The target is pyridoxamine 5'-phosphate oxidase from Actinomycetes, or possibly one domain of it. Its site consists mainly of strands, bordered by loops, with nonpolar side chains lying among polar and charged ones.

Target sequence: MTAARDLKELSEAEALRRLASVPFGRVVFTLHALPAVRPVNHVVADGRVVIRTNPGTVLSKEVAPAAAVVAFEADDLDPYERLGWSVIVTGIARPVTDQEEAERFKKLLQPWVQGGMDQVISIQPEIVNGFELVPLDDAS

The starting design is a 63-residue minibinder with two helices joined by a loop: MSEAEKLALKIAEKSYKKFLEKVAKHNGDDSDFKYTEQSTAEYIILIIVEYYILKFIFSFLLN

Computed backbone of the complex, before any changes:
Amino acid sequence: MTAARDLKELSEAEALRRLASVPFGRVVFTLHALPAVRPVNHVVADGRVVIRTNPGTVLSKEVAPAAAVVAFEADDLDPYERLGWSVIVTGIARPVTDQEEAERFKKLLQPWVQGGMDQVISIQPEIVNGFELVPLDDAS
Amino acid sequence: MSEAEKLALKIAEKSYKKFLEKVAKHNGDDSDFKYTEQSTAEYIILIIVEYYILKFIFSFLLN
Repeated sequence: MTAARDLKELSEAEALRRLASVPFGRVVFTLHALPAVRPVNHVVADGRVVIRTNPGTVLSKEVAPAAAVVAFEADDLDPYERLGWSVIVTGIARPVTDQEEAERFKKLLQPWVQGGMDQVISIQPEIVNGFELVPLDDAS
Repeated sequence: MSEAEKLALKIAEKSYKKFLEKVAKHNGDDSDFKYTEQSTAEYIILIIVEYYILKFIFSFLLN
């Protein structure tokens, strides 16, 4: 028998802090009216989720001419303890066009695979939802 | 409806209400982002995706 858990809703500030605590998540965007999902490295800076990706990717092409609506999800869930958190941000993705700013973010966003990850995209959160599963004693 | 479905729906409804509030508040704003038919469809699709992500997570974690 697994111990009971309680669900705690995270404030926007708590949710963004959780996003900052992990090195990668998943960007969800629309492609021909269907959802597409891509894992990406990220940082949280100035209240935005900043990602680095390959400039030739579908995601880069979707944001290049204009802003696009995307979602970003990250989590730290333990399926054995049934504890942890998940955060989903929905908002506006734009390329980071200021060269000095883009280079700063590239240094923070070390690619897992060398080469080709030179596009920096900023996601301005519009809707932030987060939850945390805690032991029942901590939630009471 | 399962507990996971109820929770995921509650969060998705909250997201949809927030979206409607932003559209209404944006009226008269000179922001460089416009809430168009395309961006509205994108938000709605992504809120639906949010529902299914949460339903899956809650079904797994609340079992």

The binder's second helix runs across the target from T30 and V69, past I88 and F131, to L77 and P79, while its first helix lies along the target's E126, I127 and N129. All structures and binding outcomes here are computed predictions, with no affinity measurements behind them. Each candidate is made from the best design so far and compared with it.

Predicted binding with L46A and F58E worsens sharply. In the second helix, L46 rests on the target's V28, F29, T30, V69, V70 and T90, and F58 on the target's L7 and F131. The candidate has no reliable docked arrangement. Shrinking one nonpolar side chain and charging another could each be costly, but their effects cannot be separated.

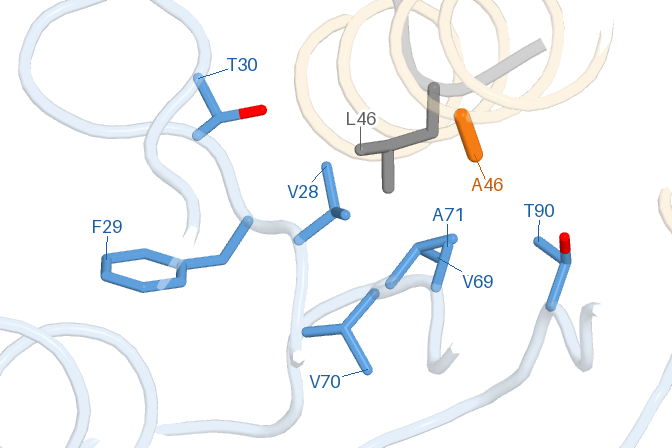
L46A beside target V28, T30, V69 and T90, with the old side chain gray, the new one orange and target residues blue. Dashes in these pictures mark polar contacts in a single prediction; the discussion ignores those that don't recur across predictions.

Y35V appears detrimental to predicted binding. The loop tyrosine hydrogen-bonds to the target's E126, whereas valine, short and without a hydroxyl, finds no lasting partner. Binder Y43, L46 and I53 also lose some packing, suggesting that the effect spreads beyond the loop.

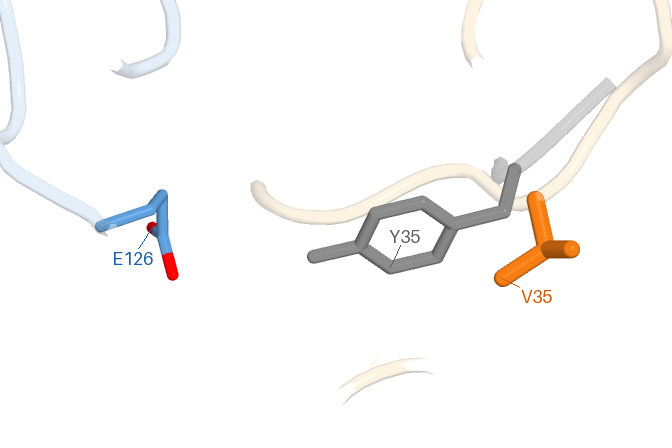
Y35V with target E126.

After I11T and G28K, the modelled interaction is essentially undisturbed. Threonine touches the target's N129 as isoleucine does, and loop position 28 makes no steady contact as either residue. Gains around the target's E126 and I127 accompany losses at its T30 and V69. The starting design remains the best design so far.

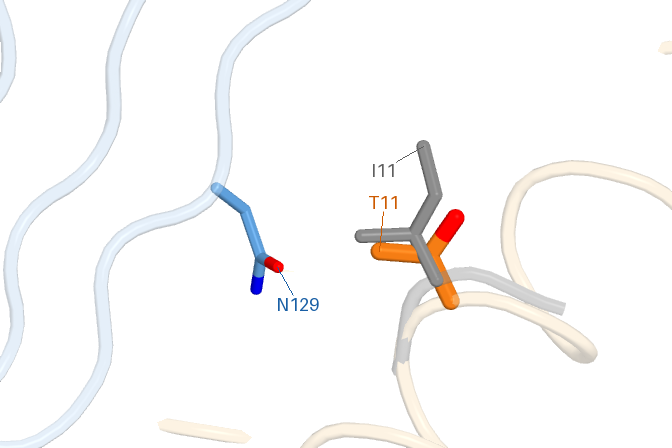
I11T with target N129.

The sequence containing E50D and F60Y is predicted to bind the target more loosely. Aspartate still touches the target's I88 but loses glutamate's hydrogen bond to N129, while tyrosine keeps phenylalanine's contact with the target's P79. The shorter reach at position 50 is a plausible cause, though it is not tested alone.

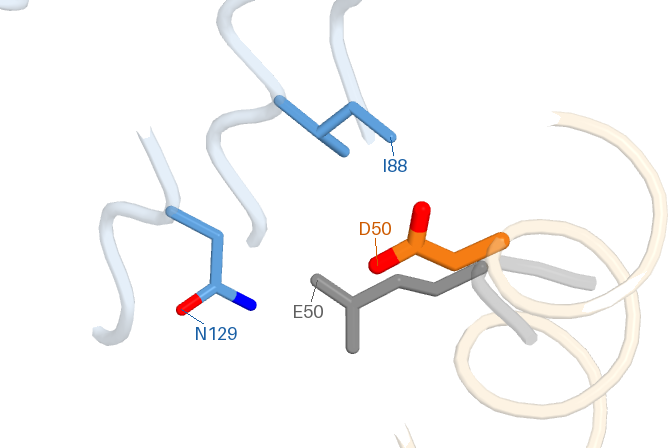
E50D with target I88 and N129.

Within the binder, the L54K change decreases the expected affinity. Leucine lies against the target's I88 and F131, and lysine retains only F131. The salt bridge from binder D32 to target R94 also disappears, and new contacts elsewhere do not compensate. A charged side chain probably suits this nonpolar patch poorly.

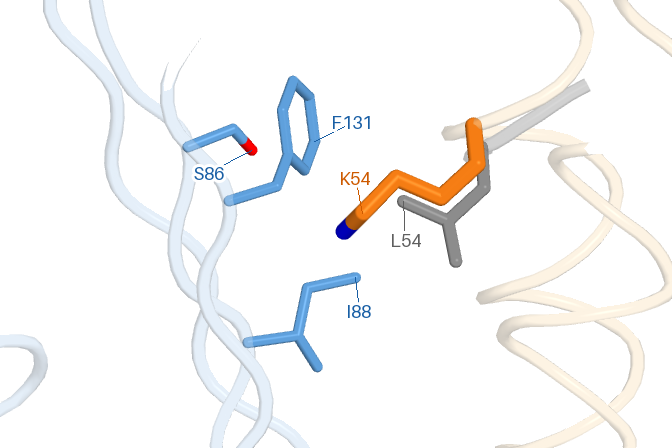
L54K with target S86, I88 and F131.

With F33E and E50M, the binder's predicted hold loosens greatly. F33 reaches from the loop to the target's A67 and I92, a nonpolar surface ill matched to a carboxylate, and methionine cannot reproduce the hydrogen bond from E50 to the target's N129. No dependable complex emerges, so either replacement, or both, may be responsible.

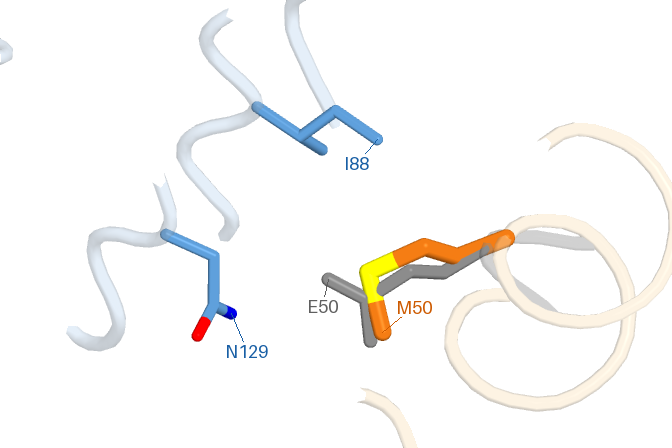
E50M with target I88 and N129.

Predicted binding with L7A and L61M holds. Binder L7 only grazes the target, so alanine gives up little. Methionine at 61 keeps leucine's packing against the target's L77 and L133 and adds P79 and R82, but the backbone hydrogen bond to R82 is lost. Another flexible nonpolar residue seems acceptable here, although the pair is not carried forward.

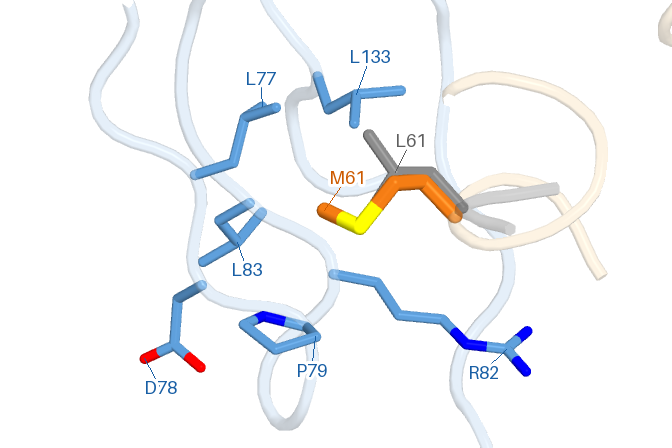
L61M with target L77, P79, R82 and L133.

L46Q appears detrimental to computed binding. Glutamine gains a hydrogen bond to the backbone of the target's V28 and touches A71, but gives up leucine's contacts with F29, T30 and V69. Binder E42 and I45 lose packing as well. The new polar bond apparently cannot repay the loss of a close nonpolar fit.

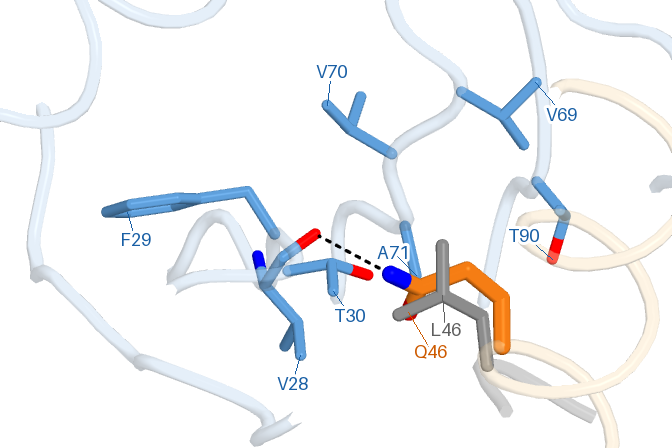
L46Q with target V28, F29, T30, V69 and A71.

L62I leaves the modelled interaction much as it is. Near the binder's C-terminus, leucine merely brushes the target's R82 and L133, and isoleucine has no persistent contact. So slight a contact probably contributes little, and the replacement is not kept.

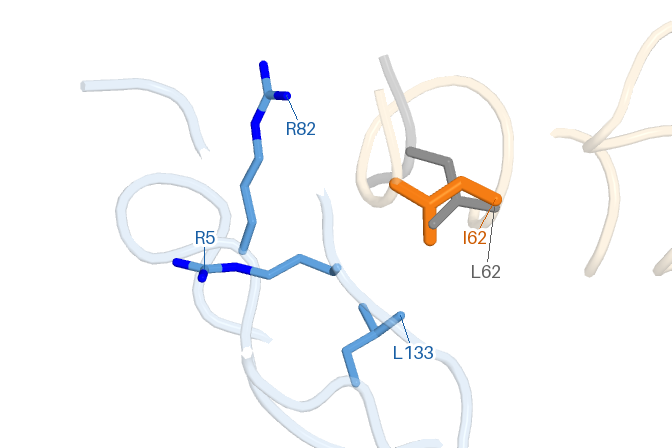
L62I with target R5, R82 and L133.

The sequence containing L54F is predicted to bind more tightly. Phenylalanine preserves leucine's contacts with the target's I88 and F131 and extends to N129. Elsewhere, binder F33 gains contact with the target's V69, while binder E42 loses its hydrogen bond to that residue's backbone. The broad ring may cover the patch more fully while keeping it nonpolar. This candidate becomes the best design so far.

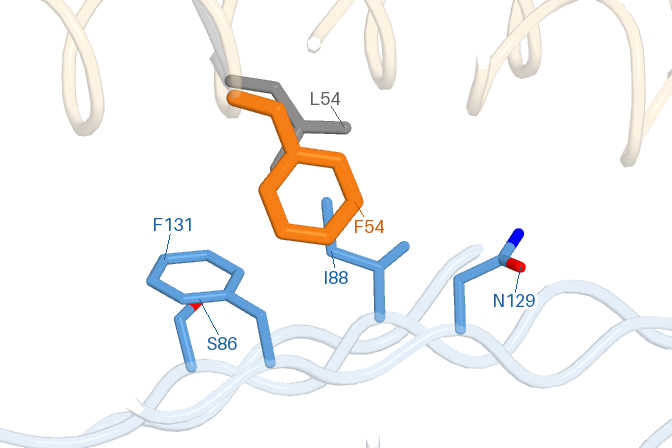
L54F with target I88, N129 and F131.

Together, Y35W and I45M decrease the binder's expected affinity. Tryptophan loses tyrosine's hydrogen bond to the target's E126 and has no steady contact of its own. Methionine at 45 keeps isoleucine's contact with the target's T30 and adds P35. The resemblance to Y35V points toward position 35, where bulk alone may not suffice, but I45M could share the cost.

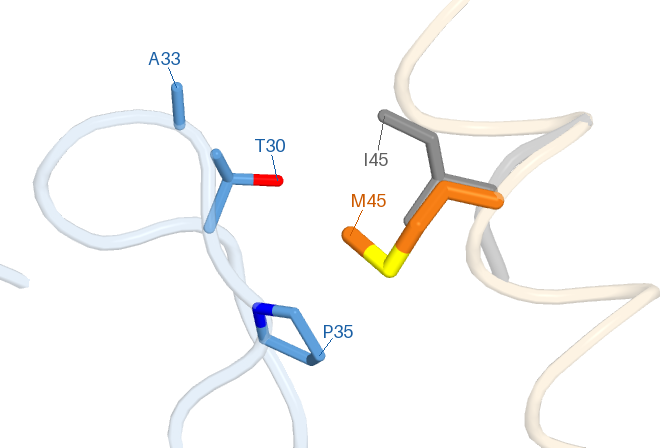
I45M with target T30, A33 and P35.

With I11V, the predicted hold on the target is about the same. Valine retains the contact with the target's N129 and also touches F131. Along with the earlier threonine, this suggests that smaller branched residues fit this first-helix position without advantage. I11 stays.

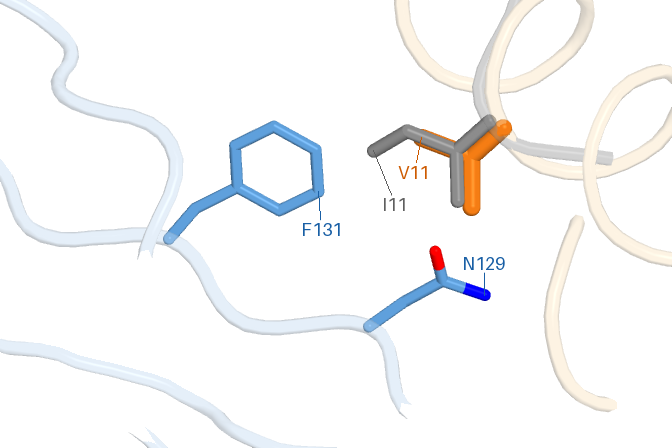
I11V with target N129 and F131.

Predicted binding with V23K and Y43F improves. Neither valine nor lysine at 23 has a lasting target contact, and phenylalanine at 43 meets the same target residues as tyrosine: V69, T90, E126 and I127. The contacts therefore do not explain the gain, and neither replacement can claim it alone. Both join F54 in the new best design so far.

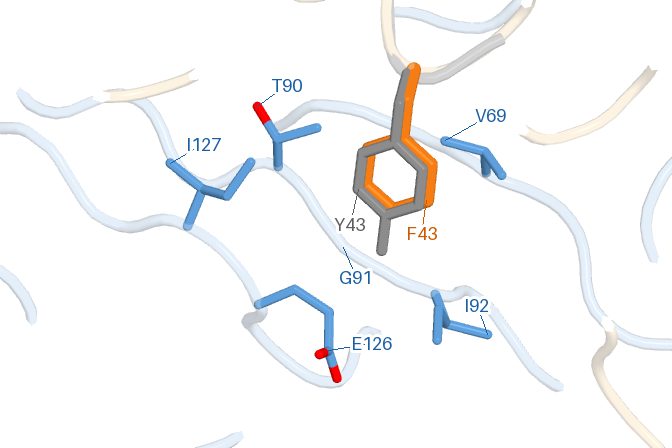
Y43F with target V69, T90, E126 and I127.

F54L appears inconsequential for predicted binding. The restored leucine keeps the target's I88 and F131 but releases N129, and binder L62 loses contact with target L133. This tempers the earlier result, since the ring's advantage is not evident alongside K23 and F43. F54 is retained, but nonpolar character seems to matter more than aromaticity.

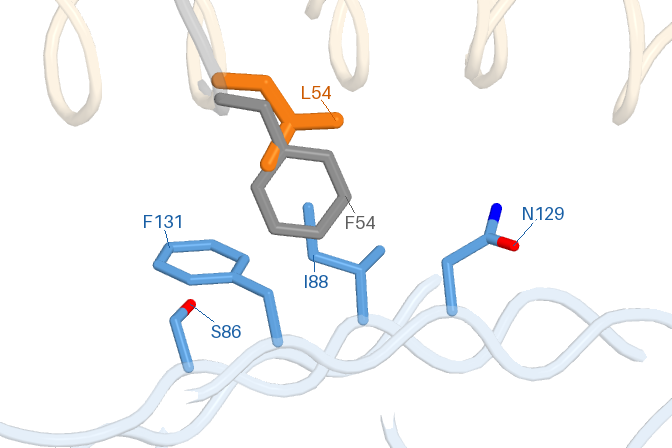
F54L with target I88, N129 and F131.

Following E42N, the computed interaction is largely undisturbed. Like glutamate in the best design so far, asparagine hydrogen-bonds to the target's T30 and lies against T30 and V69. A neutral polar group evidently can do this job, though without benefit, so E42 stays.

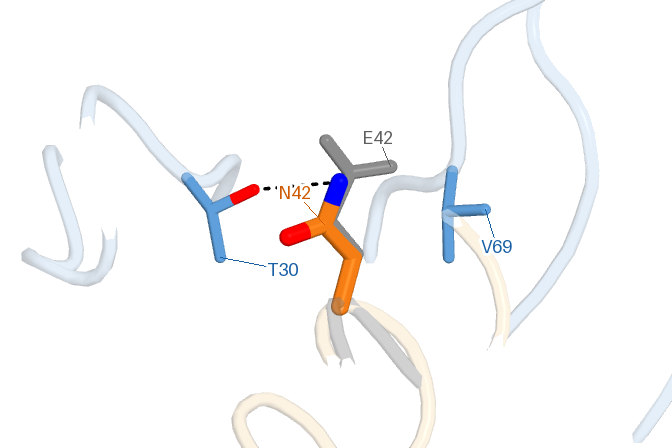
E42N with target T30 and V69.

The sequence containing S15Y is predicted to bind far more loosely. Serine in the first helix hydrogen-bonds to the target's N129. Tyrosine instead bonds to T90 and presses against I127 and N129, while binder I11 loses N129 and distant binder L61 loses contacts with the target's R5 and R82. The large ring may shift the binder's seating, outweighing its local gains.

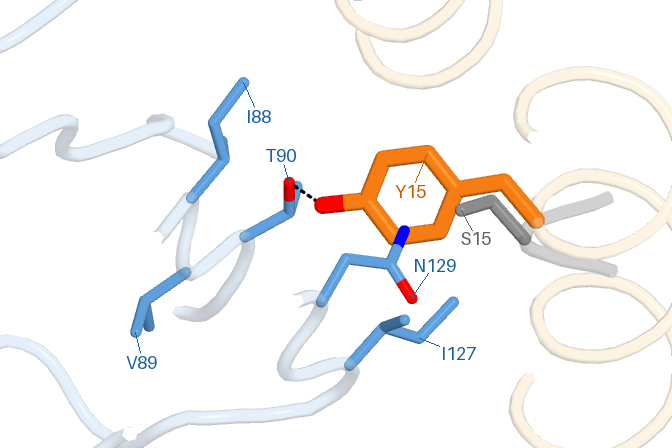
S15Y with target T90, I127 and N129.

Within the binder, K14D and S15I decrease the expected affinity. Aspartate replaces a salt bridge to the target's E9 with a close like charge, although it hydrogen-bonds to N129. Isoleucine touches the target's I127 and N129 but lacks serine's hydrogen bond, and binder E50 and F54 each lose an interaction with N129. Repulsion and crowding are both plausible, and the pair does not distinguish them.

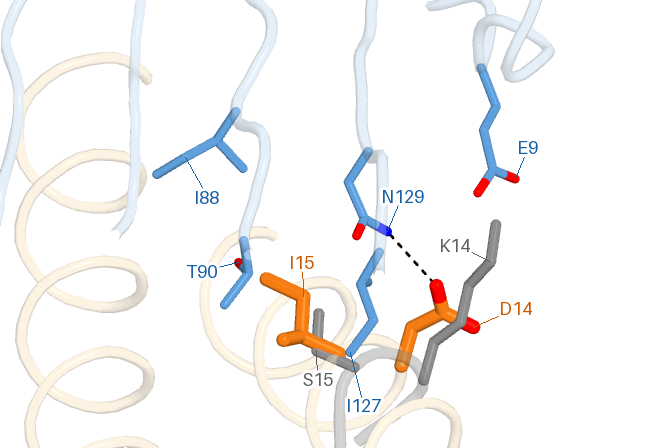
K14D and S15I with target E9, I127 and N129.

The best design overall carries V23K, Y43F and L54F. It is predicted to bind far better than the starting design, with a confidently modelled interface.

Final sequence: MSEAEKLALKIAEKSYKKFLEKKAKHNGDDSDFKYTEQSTAEFIILIIVEYYIFKFIFSFLLN

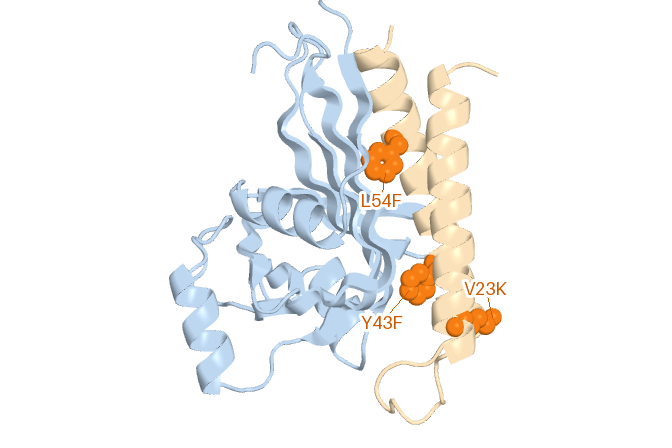
The final complex, with the target pale blue, the binder pale orange and side chains that differ from the start as orange spheres.

Against this target, the predictions favor a nonpolar face along the binder's second helix. Leucine suits position 46, over the target's V28, V69 and V70, and phenylalanine or leucine suits 54, over its I88 and F131. Binder F43, I57, F58 and L61 extend this face, with F33 contributing from the loop, although their individual worth is not isolated. K23 belongs to the favored design without any steady target contact.

The predictions also favor well-placed polar partners: a small serine at binder position 15 and, less certainly, glutamate at 50 for the target's N129, and lysine at 14 for its E9. Tyrosine is preferred at 35, though its bond to the target's E126 does not persist in the final model. Binder positions 11, 42 and 62 tolerate conservative replacements. The changes to avoid are polar or charged groups on the nonpolar patches, bulk at 15, and probably an acid facing the target's E9.